# Side chains at a nanobody interface with an EthD domain protein

The target, an EthD domain-containing protein from Actinomycetota: MFKAVVLWERAPDADWYARHTELCKQVPGVTFRAGRILGSPAGKPDREQYAEFEFADRESFDRGMSSMEMGAAVEDGQTQGIPFHVYFVEVA

The starting binder, a 113-residue nanobody: DVQLVESGGGLVQPGGSLRLSCAASESFFRLFSMAWYRQGPGEQRELVAVIRSNGRTDYADSVKGRFTISRDNAKNMVYLLMSNLRPEDTAVYYCNRLNSTPWGQGTQVTVSS

In silico complex, binder last:
């Protein structure tokens, strides 16, 4: 199982994020999930919104990450002026 | 994490040219819109040029016709070709994903006679 994990420095506007999520779900082969970060034992978290793009295997991950739909989702996210950080994860 | 290394800055006379380079060390670089920013002495950082993942470009009015942003997705590189340089272009130039953090050290461009 492979994931692209997205952490936003601040939570985007909820209505905008709902529309953004519709683009994210269009990525071929994806299971997309998102949620607010509730907190951290270290105090105020430096990330406020979580998202993940999950793919069943490496081949579906490579195809999804190379898709026009992923490009559209990334471009849409970059319009908000809120930094987000992406991590690629292989789940054991 | 994204590591972005800017280079190609220097001292040049007015009317001169420089080519800035930005090396990224990240997978799937091609998905991200990339940008050059600059910060002059005592000024706020300002957006100079954007290149989108599809190759479309946008420029600040102050540099249109003089600056060209480009990218090489095979090499994970972004470039800024600066022509007809003016003293007002003197700044530290930064490369980044559009609307992202953190910032690298940048590369100094000084336009002086």

The site on the target combines a helical stretch, including Phe61, Met65, Met70, Val74, Glu75 and Gln78, with a strand running from Phe84 to Phe88. Glu9, Gly81 and Pro83 lie in nearby loops. The nanobody approaches with its three binding loops, CDR1, CDR2 and CDR3. Numbering is sequential along each chain and follows no antibody scheme.

All structures and effects on binding here come from computation, not experiment. Each variant is made from the best design so far and compared with it. Replacements are always in the binder, and the residues they contact are the target's.

## Where the loops meet the target

In CDR1, Leu31 rests on the target's Met70, and Phe32 on Val74 and Val86. Is L31I + F32S affinity-enhancing, affinity-reducing or neutral?

Prediction: Strongly affinity-reducing. No reliable bound structure emerges. Serine probably leaves the two valines uncovered, though isoleucine's different branching may also matter.

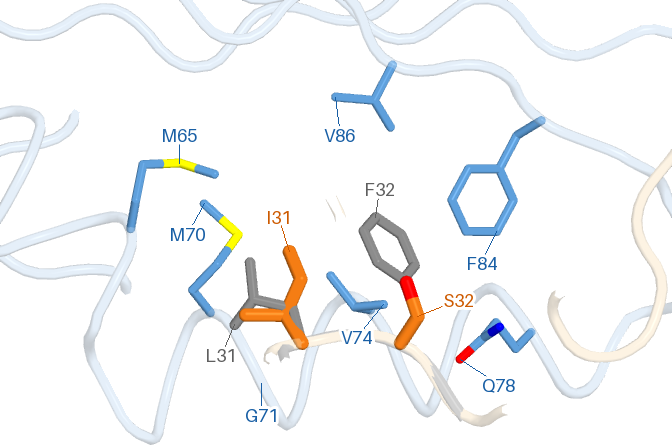
L31I + F32S laid onto the earlier pose near Met70, Val74 and Val86, with old side chains gray, new ones orange and target residues blue. Each close-up shows one of several predicted models, with close polar atoms joined by dashes; the description keeps to bonds found in a majority of the models.

In CDR3, Asn99 hydrogen-bonds to the target's Gln78 backbone and lies against Gly81, while Thr101 hydrogen-bonds to Glu9 and touches Pro83. Is N99Y + T101Y a neutral change?

Prediction: No, it is highly detrimental. The model cannot place the binder with confidence. Two large rings may be unable to reproduce the short-range bonds of these small polar residues.

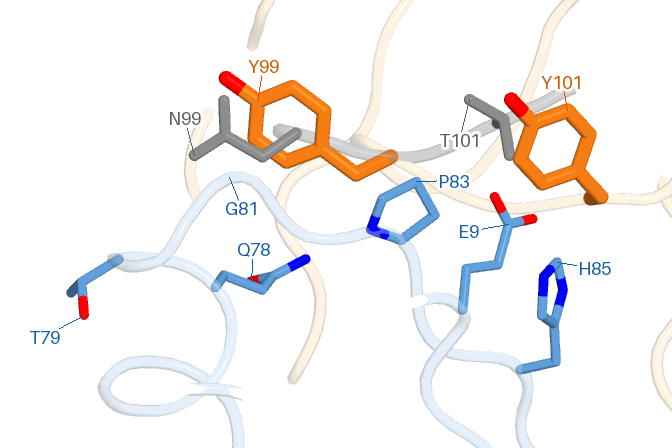
N99Y + T101Y near the target's Glu9, Gln78, Gly81 and Pro83.

Ser33 in CDR1 makes a backbone hydrogen bond to the target's Gln78, and Ser100 in CDR3 only grazes Pro83 and Phe84. Suppose S33L + S100I is introduced. What happens to binding?

Prediction: It probably weakens. Leu33 keeps the backbone bond and meets Glu75, Ile100 lies against Gly81 and Phe84, and the binder's Arg52 and Ser53 add contacts with Glu75. But Phe32 leaves Val86, and the hydrogen bonds from Arg30 to Ser66 and Leu98 to Gln78 disappear. The new contacts seem to come at the cost of a shifted fit.

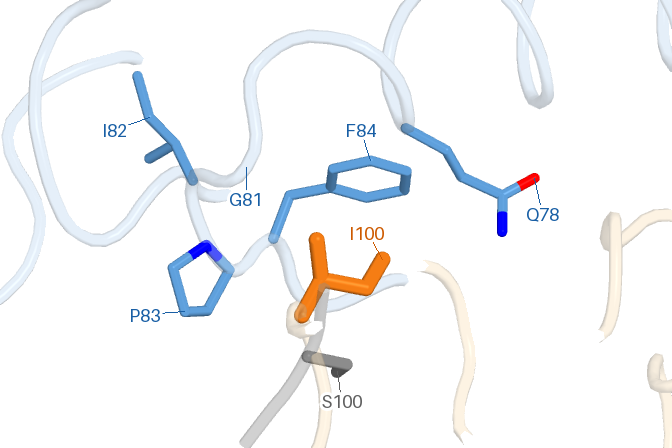
S100I near the target's Gly81, Pro83 and Phe84.

Leu31 sits on the target's Met70, and Arg52 in CDR2 forms a salt bridge with Glu75. How would you classify L31F + R52K?

Prediction: Strongly affinity-reducing. The binding mode becomes uncertain. Lysine keeps the charge with less reach, and phenylalanine may crowd the helix; either could be responsible.

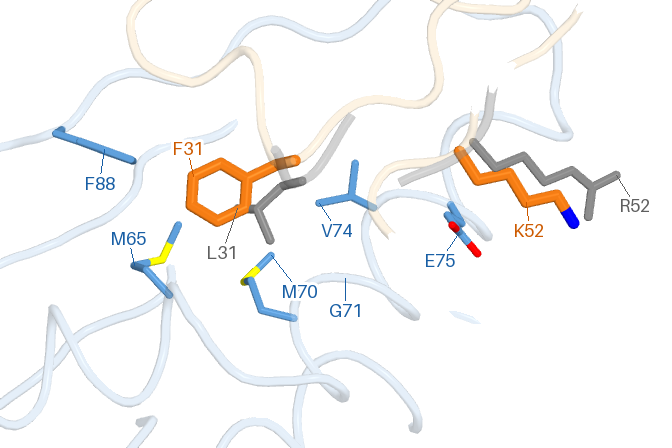
L31F + R52K near the target's Met65, Met70 and Glu75.

## The polar contacts

Arg30 in CDR1 hydrogen-bonds to the target's Ser66, and Arg52 pairs with Glu75. Is R30N + R52Y neutral as far as binding goes?

Prediction: No, it is beneficial, and both replacements carry forward. Asn30 has no lasting partner, and Tyr52 only brushes Glu75. However, the binder's Arg56 takes over the salt bridge and Phe32 gains contact with Gln78, while Leu98 loses its backbone bond there. The benefit may come from this resettling, but it cannot be assigned to either replacement.

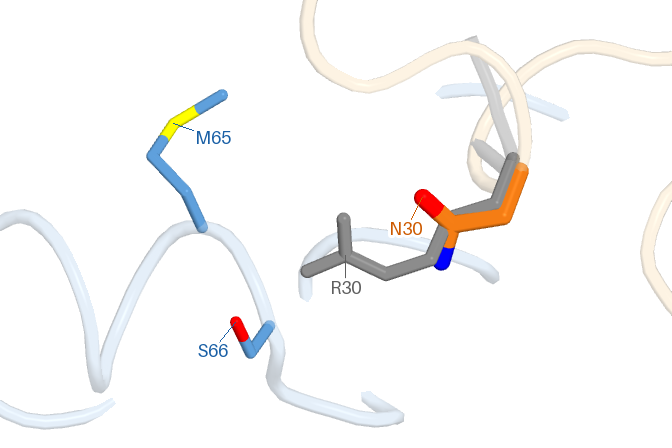
R30N near the target's Met65 and Ser66.

Thr101 bonds to the target's Glu9 and touches Pro83. What would T101A do to binding?

Prediction: It would probably weaken sharply. No dependable complex is found. Alanine lacks both the hydroxyl and the methyl branch, so threonine's bond and snug fit likely anchor this end of CDR3.

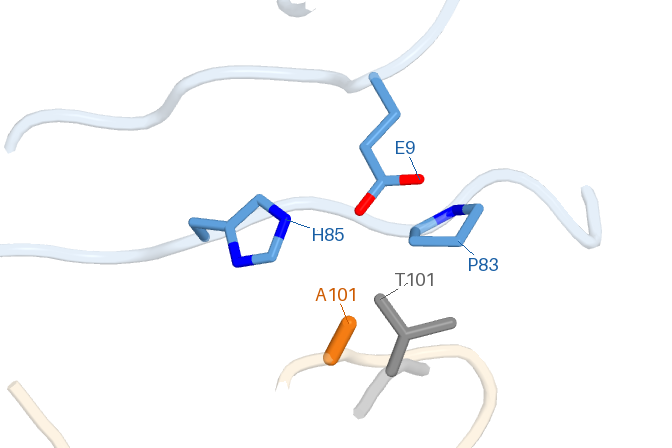
T101A near the target's Glu9, Pro83 and His85.

## The hydrophobic face

Phe32 now contacts the target's Val74, Gln78 and Val86, and Leu98 in CDR3 leans on Gln78. Does F32Y + L98S enhance affinity, reduce it or leave it alone?

Prediction: It reduces affinity greatly. The binder has no convincing placement. Tyrosine may push a hydroxyl into nonpolar surroundings, while serine gives up leucine's packing.

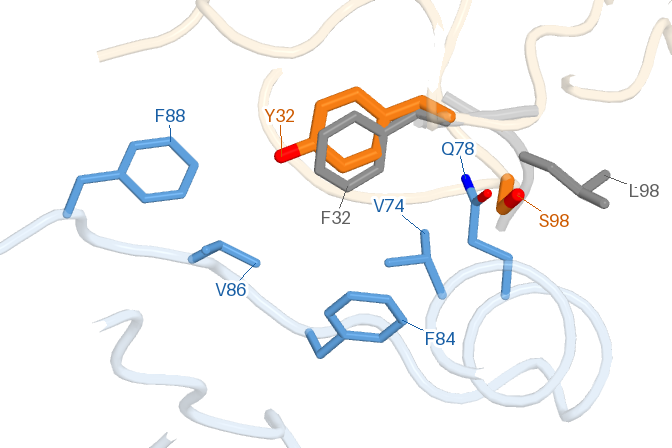
F32Y + L98S laid onto the earlier pose near the target's Val74, Gln78 and Val86.

Leu31 lies against the target's Met65 and Met70, while Asn54 in CDR2 hardly reaches Glu75. Is L31W + N54R a neutral change?

Prediction: No, it is very detrimental. The modelled complex is unreliable. Arginine could in principle pair with Glu75, but tryptophan may be too large beside the methionines. Their effects are not separated.

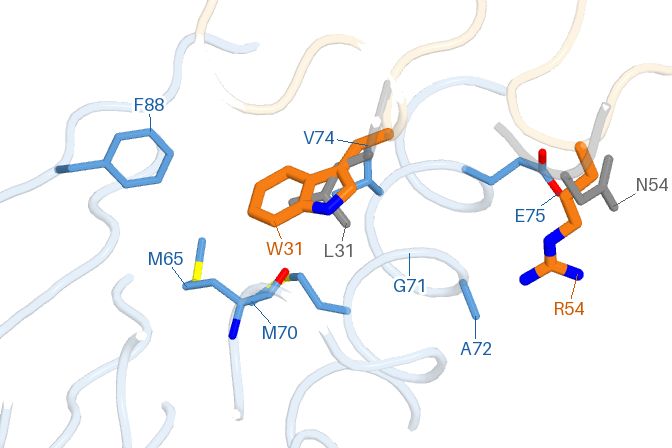
L31W + N54R near the target's Met65, Met70 and Glu75.

Phe28 in CDR1 nestles against the target's Phe61, Met65 and Phe88. Suppose we introduce F28L. What becomes of binding?

Prediction: It likely becomes much weaker. No bound arrangement is well supported. Leucine is hydrophobic too, so the patch seems to need the breadth of a ring, which suits aromatic and sulfur-containing neighbours.

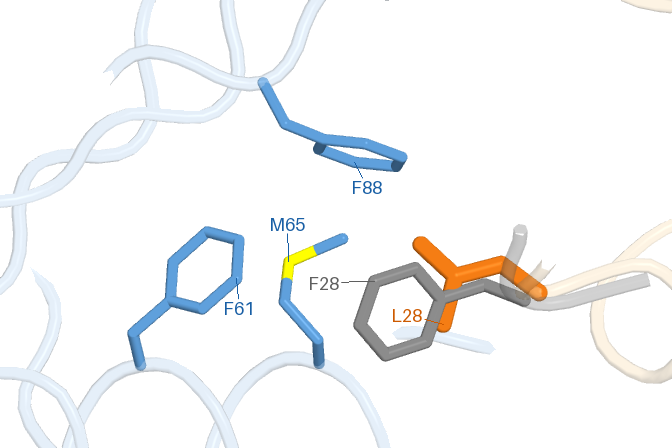
F28L near the target's Phe61, Met65 and Phe88.

Next door, Ser27 touches the target's Phe88. Is S27L affinity-enhancing, affinity-reducing or neutral?

Prediction: Affinity-enhancing, and Leu27 joins the best design so far. Its partner is still Phe88, and the other contacts are unchanged. A larger nonpolar side chain probably covers that ring better than serine does.

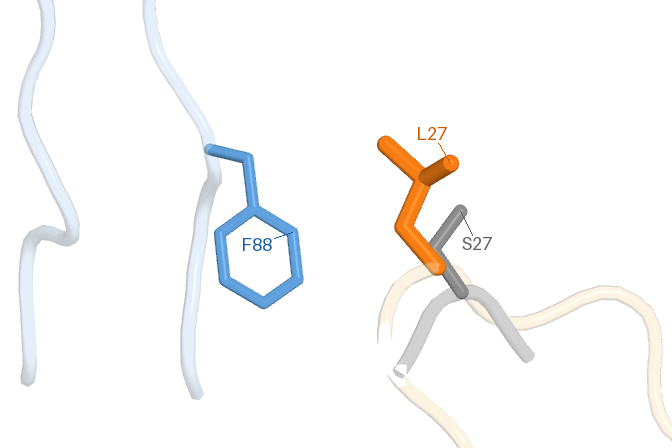
S27L beside the target's Phe88.

Phe32 spans the target's Val74, Gln78 and Val86. Is F32I neutral for binding?

Prediction: No, it is severely detrimental. The binder's position is left in doubt. Isoleucine is nonpolar but probably lacks the reach to touch helix and strand together.

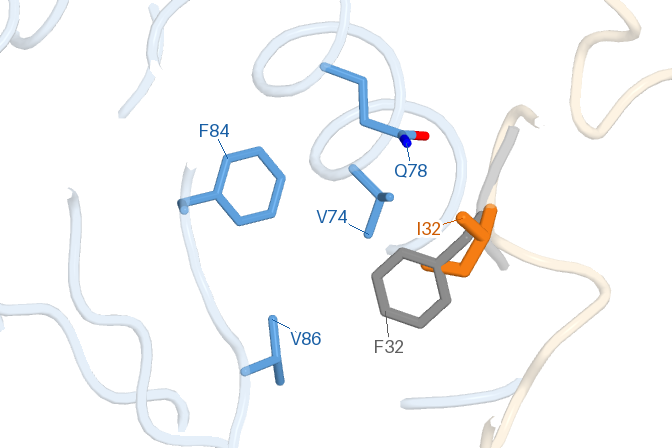
F32I near the target's Val74, Gln78 and Val86.

## Gln78 and its surroundings

Ser33 makes its backbone hydrogen bond to the target's Gln78. What would happen with S33Y?

Prediction: Binding would probably weaken a great deal. No trustworthy structure results. A backbone bond does not require serine, so the likelier trouble is a long, rigid ring crowding the helix.

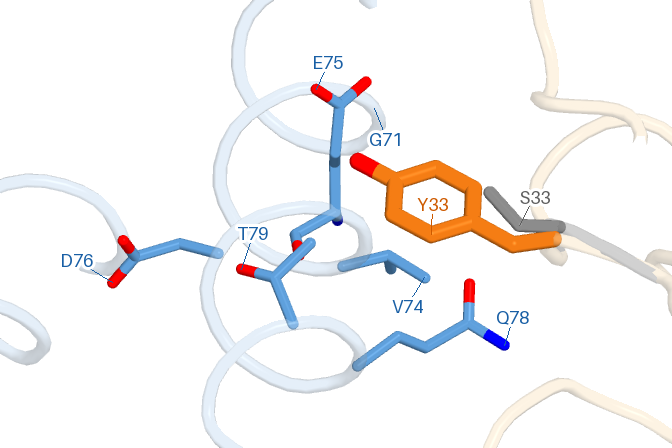
S33Y laid onto the earlier pose near the target's Val74, Glu75 and Gln78.

Ser33 and Asn99 both hydrogen-bond to the target's Gln78, and Asn99 also touches Gly81. How would you classify S33Q + N99F?

Prediction: Strongly affinity-reducing. The model settles on no credible complex. Phenylalanine cannot replace asparagine's side-chain bond, which is a plausible cause, although glutamine may also fit poorly.

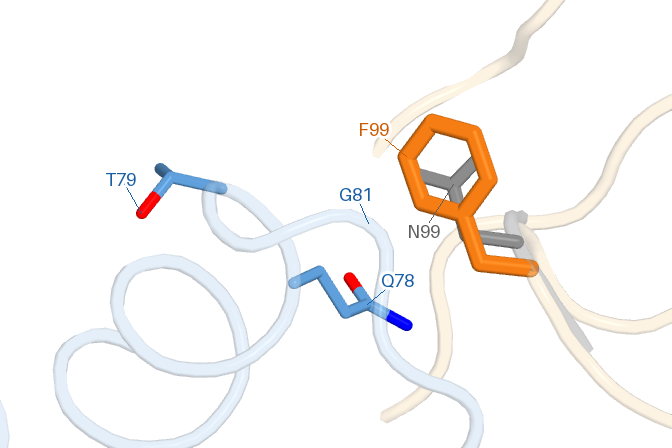
N99F near the target's Gln78, Thr79 and Gly81.

Phe28 contacts the target's Phe61, Met65 and Phe88, and Phe32 contacts Val74, Gln78 and Val86. Is F28I + F32Y a neutral change?

Prediction: No, it is highly detrimental. How the binder would sit is unclear. Losing the ring at 28 may be enough, as with F28L, so tyrosine's share remains unknown.

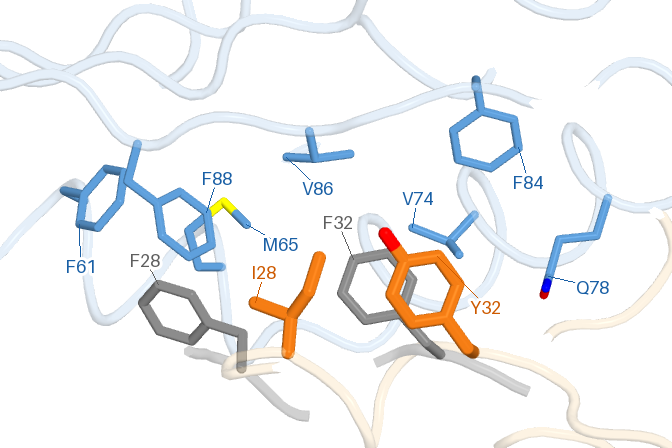
F28I + F32Y near the target's Phe61, Met65, Val74, Val86 and Phe88.

Leu27 rests on the target's Phe88, and Ser33 bonds through its backbone to Gln78. Suppose L27M + S33I is introduced. How does binding respond?

Prediction: It likely improves, and both replacements are kept. Met27 stays on Phe88. Ile33 retains the backbone bond and adds packing against Glu75 and Gln78, and Leu98 regains its backbone bond to Gln78. Compact isoleucine may suit the carbon stems of these polar residues. The earlier leucine came with a different partner replacement, however, and methionine may contribute here.

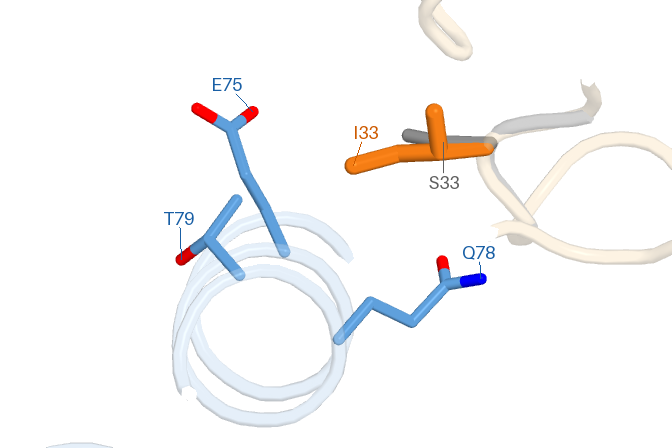
S33I near the target's Glu75, Gln78 and Thr79.

## Along the strand

Arg97 in CDR3 scarcely meets the target's Gln78, while Thr101 bonds to Glu9 and touches Pro83. Is R97Y + T101I affinity-enhancing, affinity-reducing or neutral?

Prediction: Strongly affinity-reducing. Tyr97 stays at the margin of Gln78. Ile101 touches Glu9 but cannot hydrogen-bond to it through its side chain, and it loses Pro83. Together with T101A, this points to threonine's hydroxyl, though Tyr97 is not cleared.

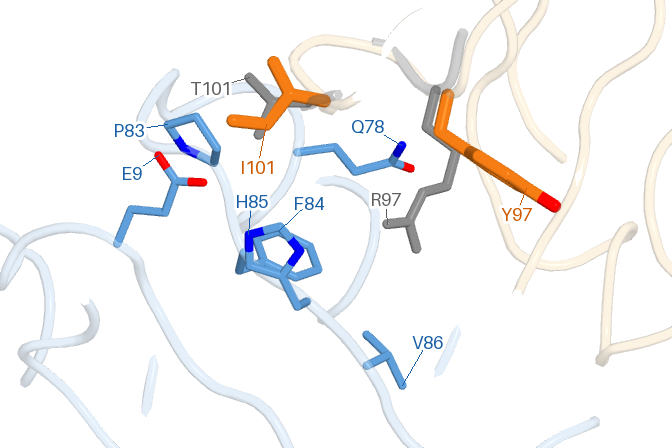
R97Y + T101I near the target's Glu9, Gln78 and Pro83.

Phe32 still reaches the target's Val74, Gln78 and Val86. Is F32V neutral as far as binding goes?

Prediction: No, it is detrimental. Val32 only skims Gln78 and misses both valines. Leu31 also leaves Met70, Thr101 leaves Pro83, and Leu98 loses its backbone bond, suggesting that the ring helps seat both loops. The contacts do not explain why valine costs less than isoleucine did.

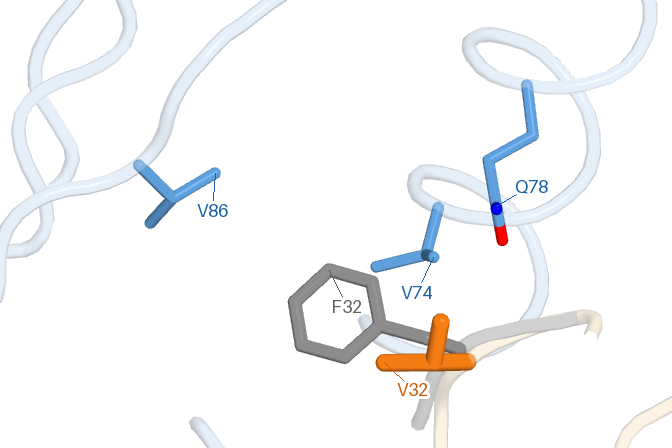
F32V near the target's Val74, Gln78 and Val86.

With Phe32 against those same target residues and Arg97 at the fringe of Gln78, what would F32W + R97V do?

Prediction: Binding would probably weaken sharply. Trp32 keeps Val74 and Val86 but trades Gln78 for Phe84. Val97 remains peripheral, and Thr101 loses Pro83. The larger ring may displace CDR3, or removing Arg97 may alter that loop's shape.

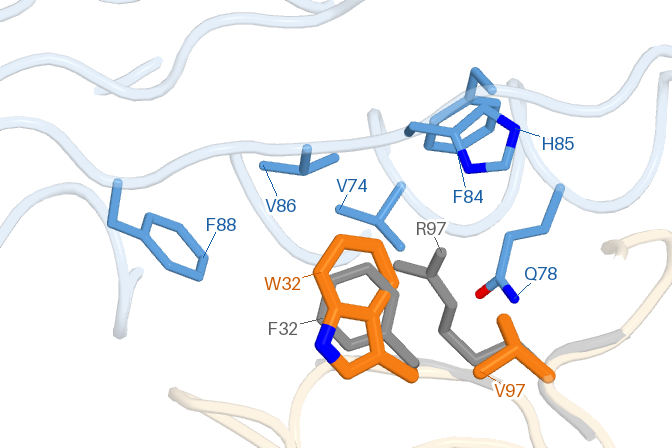
F32W + R97V near the target's Val74, Gln78, Phe84 and Val86.

## The whole interface

The best design overall carries S27M + R30N + S33I + R52Y. It is predicted to bind far better than the starting nanobody, and its interface is modelled with confidence.

Its sequence: DVQLVESGGGLVQPGGSLRLSCAASEMFFNLFIMAWYRQGPGEQRELVAVIYSNGRTDYADSVKGRFTISRDNAKNMVYLLMSNLRPEDTAVYYCNRLNSTPWGQGTQVTVSS

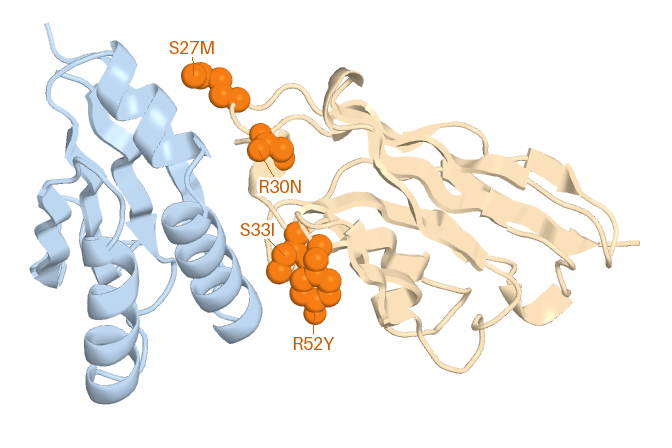
The final complex, with the target pale blue, the binder pale orange and side chains that differ from the start as orange spheres.

What does this target want? The predictions favor a hydrophobic CDR1, with Phe28 against the target's Phe61, Met65 and Phe88, and Phe32 across Val74, Gln78 and Val86. They favor leucine or methionine at binder position 27 to cover Phe88. Leu31 is best left on Met65 and Met70, although its alternatives appear only in paired replacements.

In CDR3, they favor small polar side chains: Thr101 for the target's Glu9, and probably Asn99 for the Gln78 backbone. Gln78 also takes backbone hydrogen bonds from binder positions 33 and 98. Ile33 and Tyr52 both lie against Glu75 in the best design, though neither is tested alone, and the original arginines at 30 and 52 appear dispensable.

The predictions argue against trading either phenylalanine for an aliphatic residue, placing tyrosine at 33 or removing Thr101. With less certainty, they also discourage aromatic rings at 31 and 99, and tyrosine or tryptophan at 32.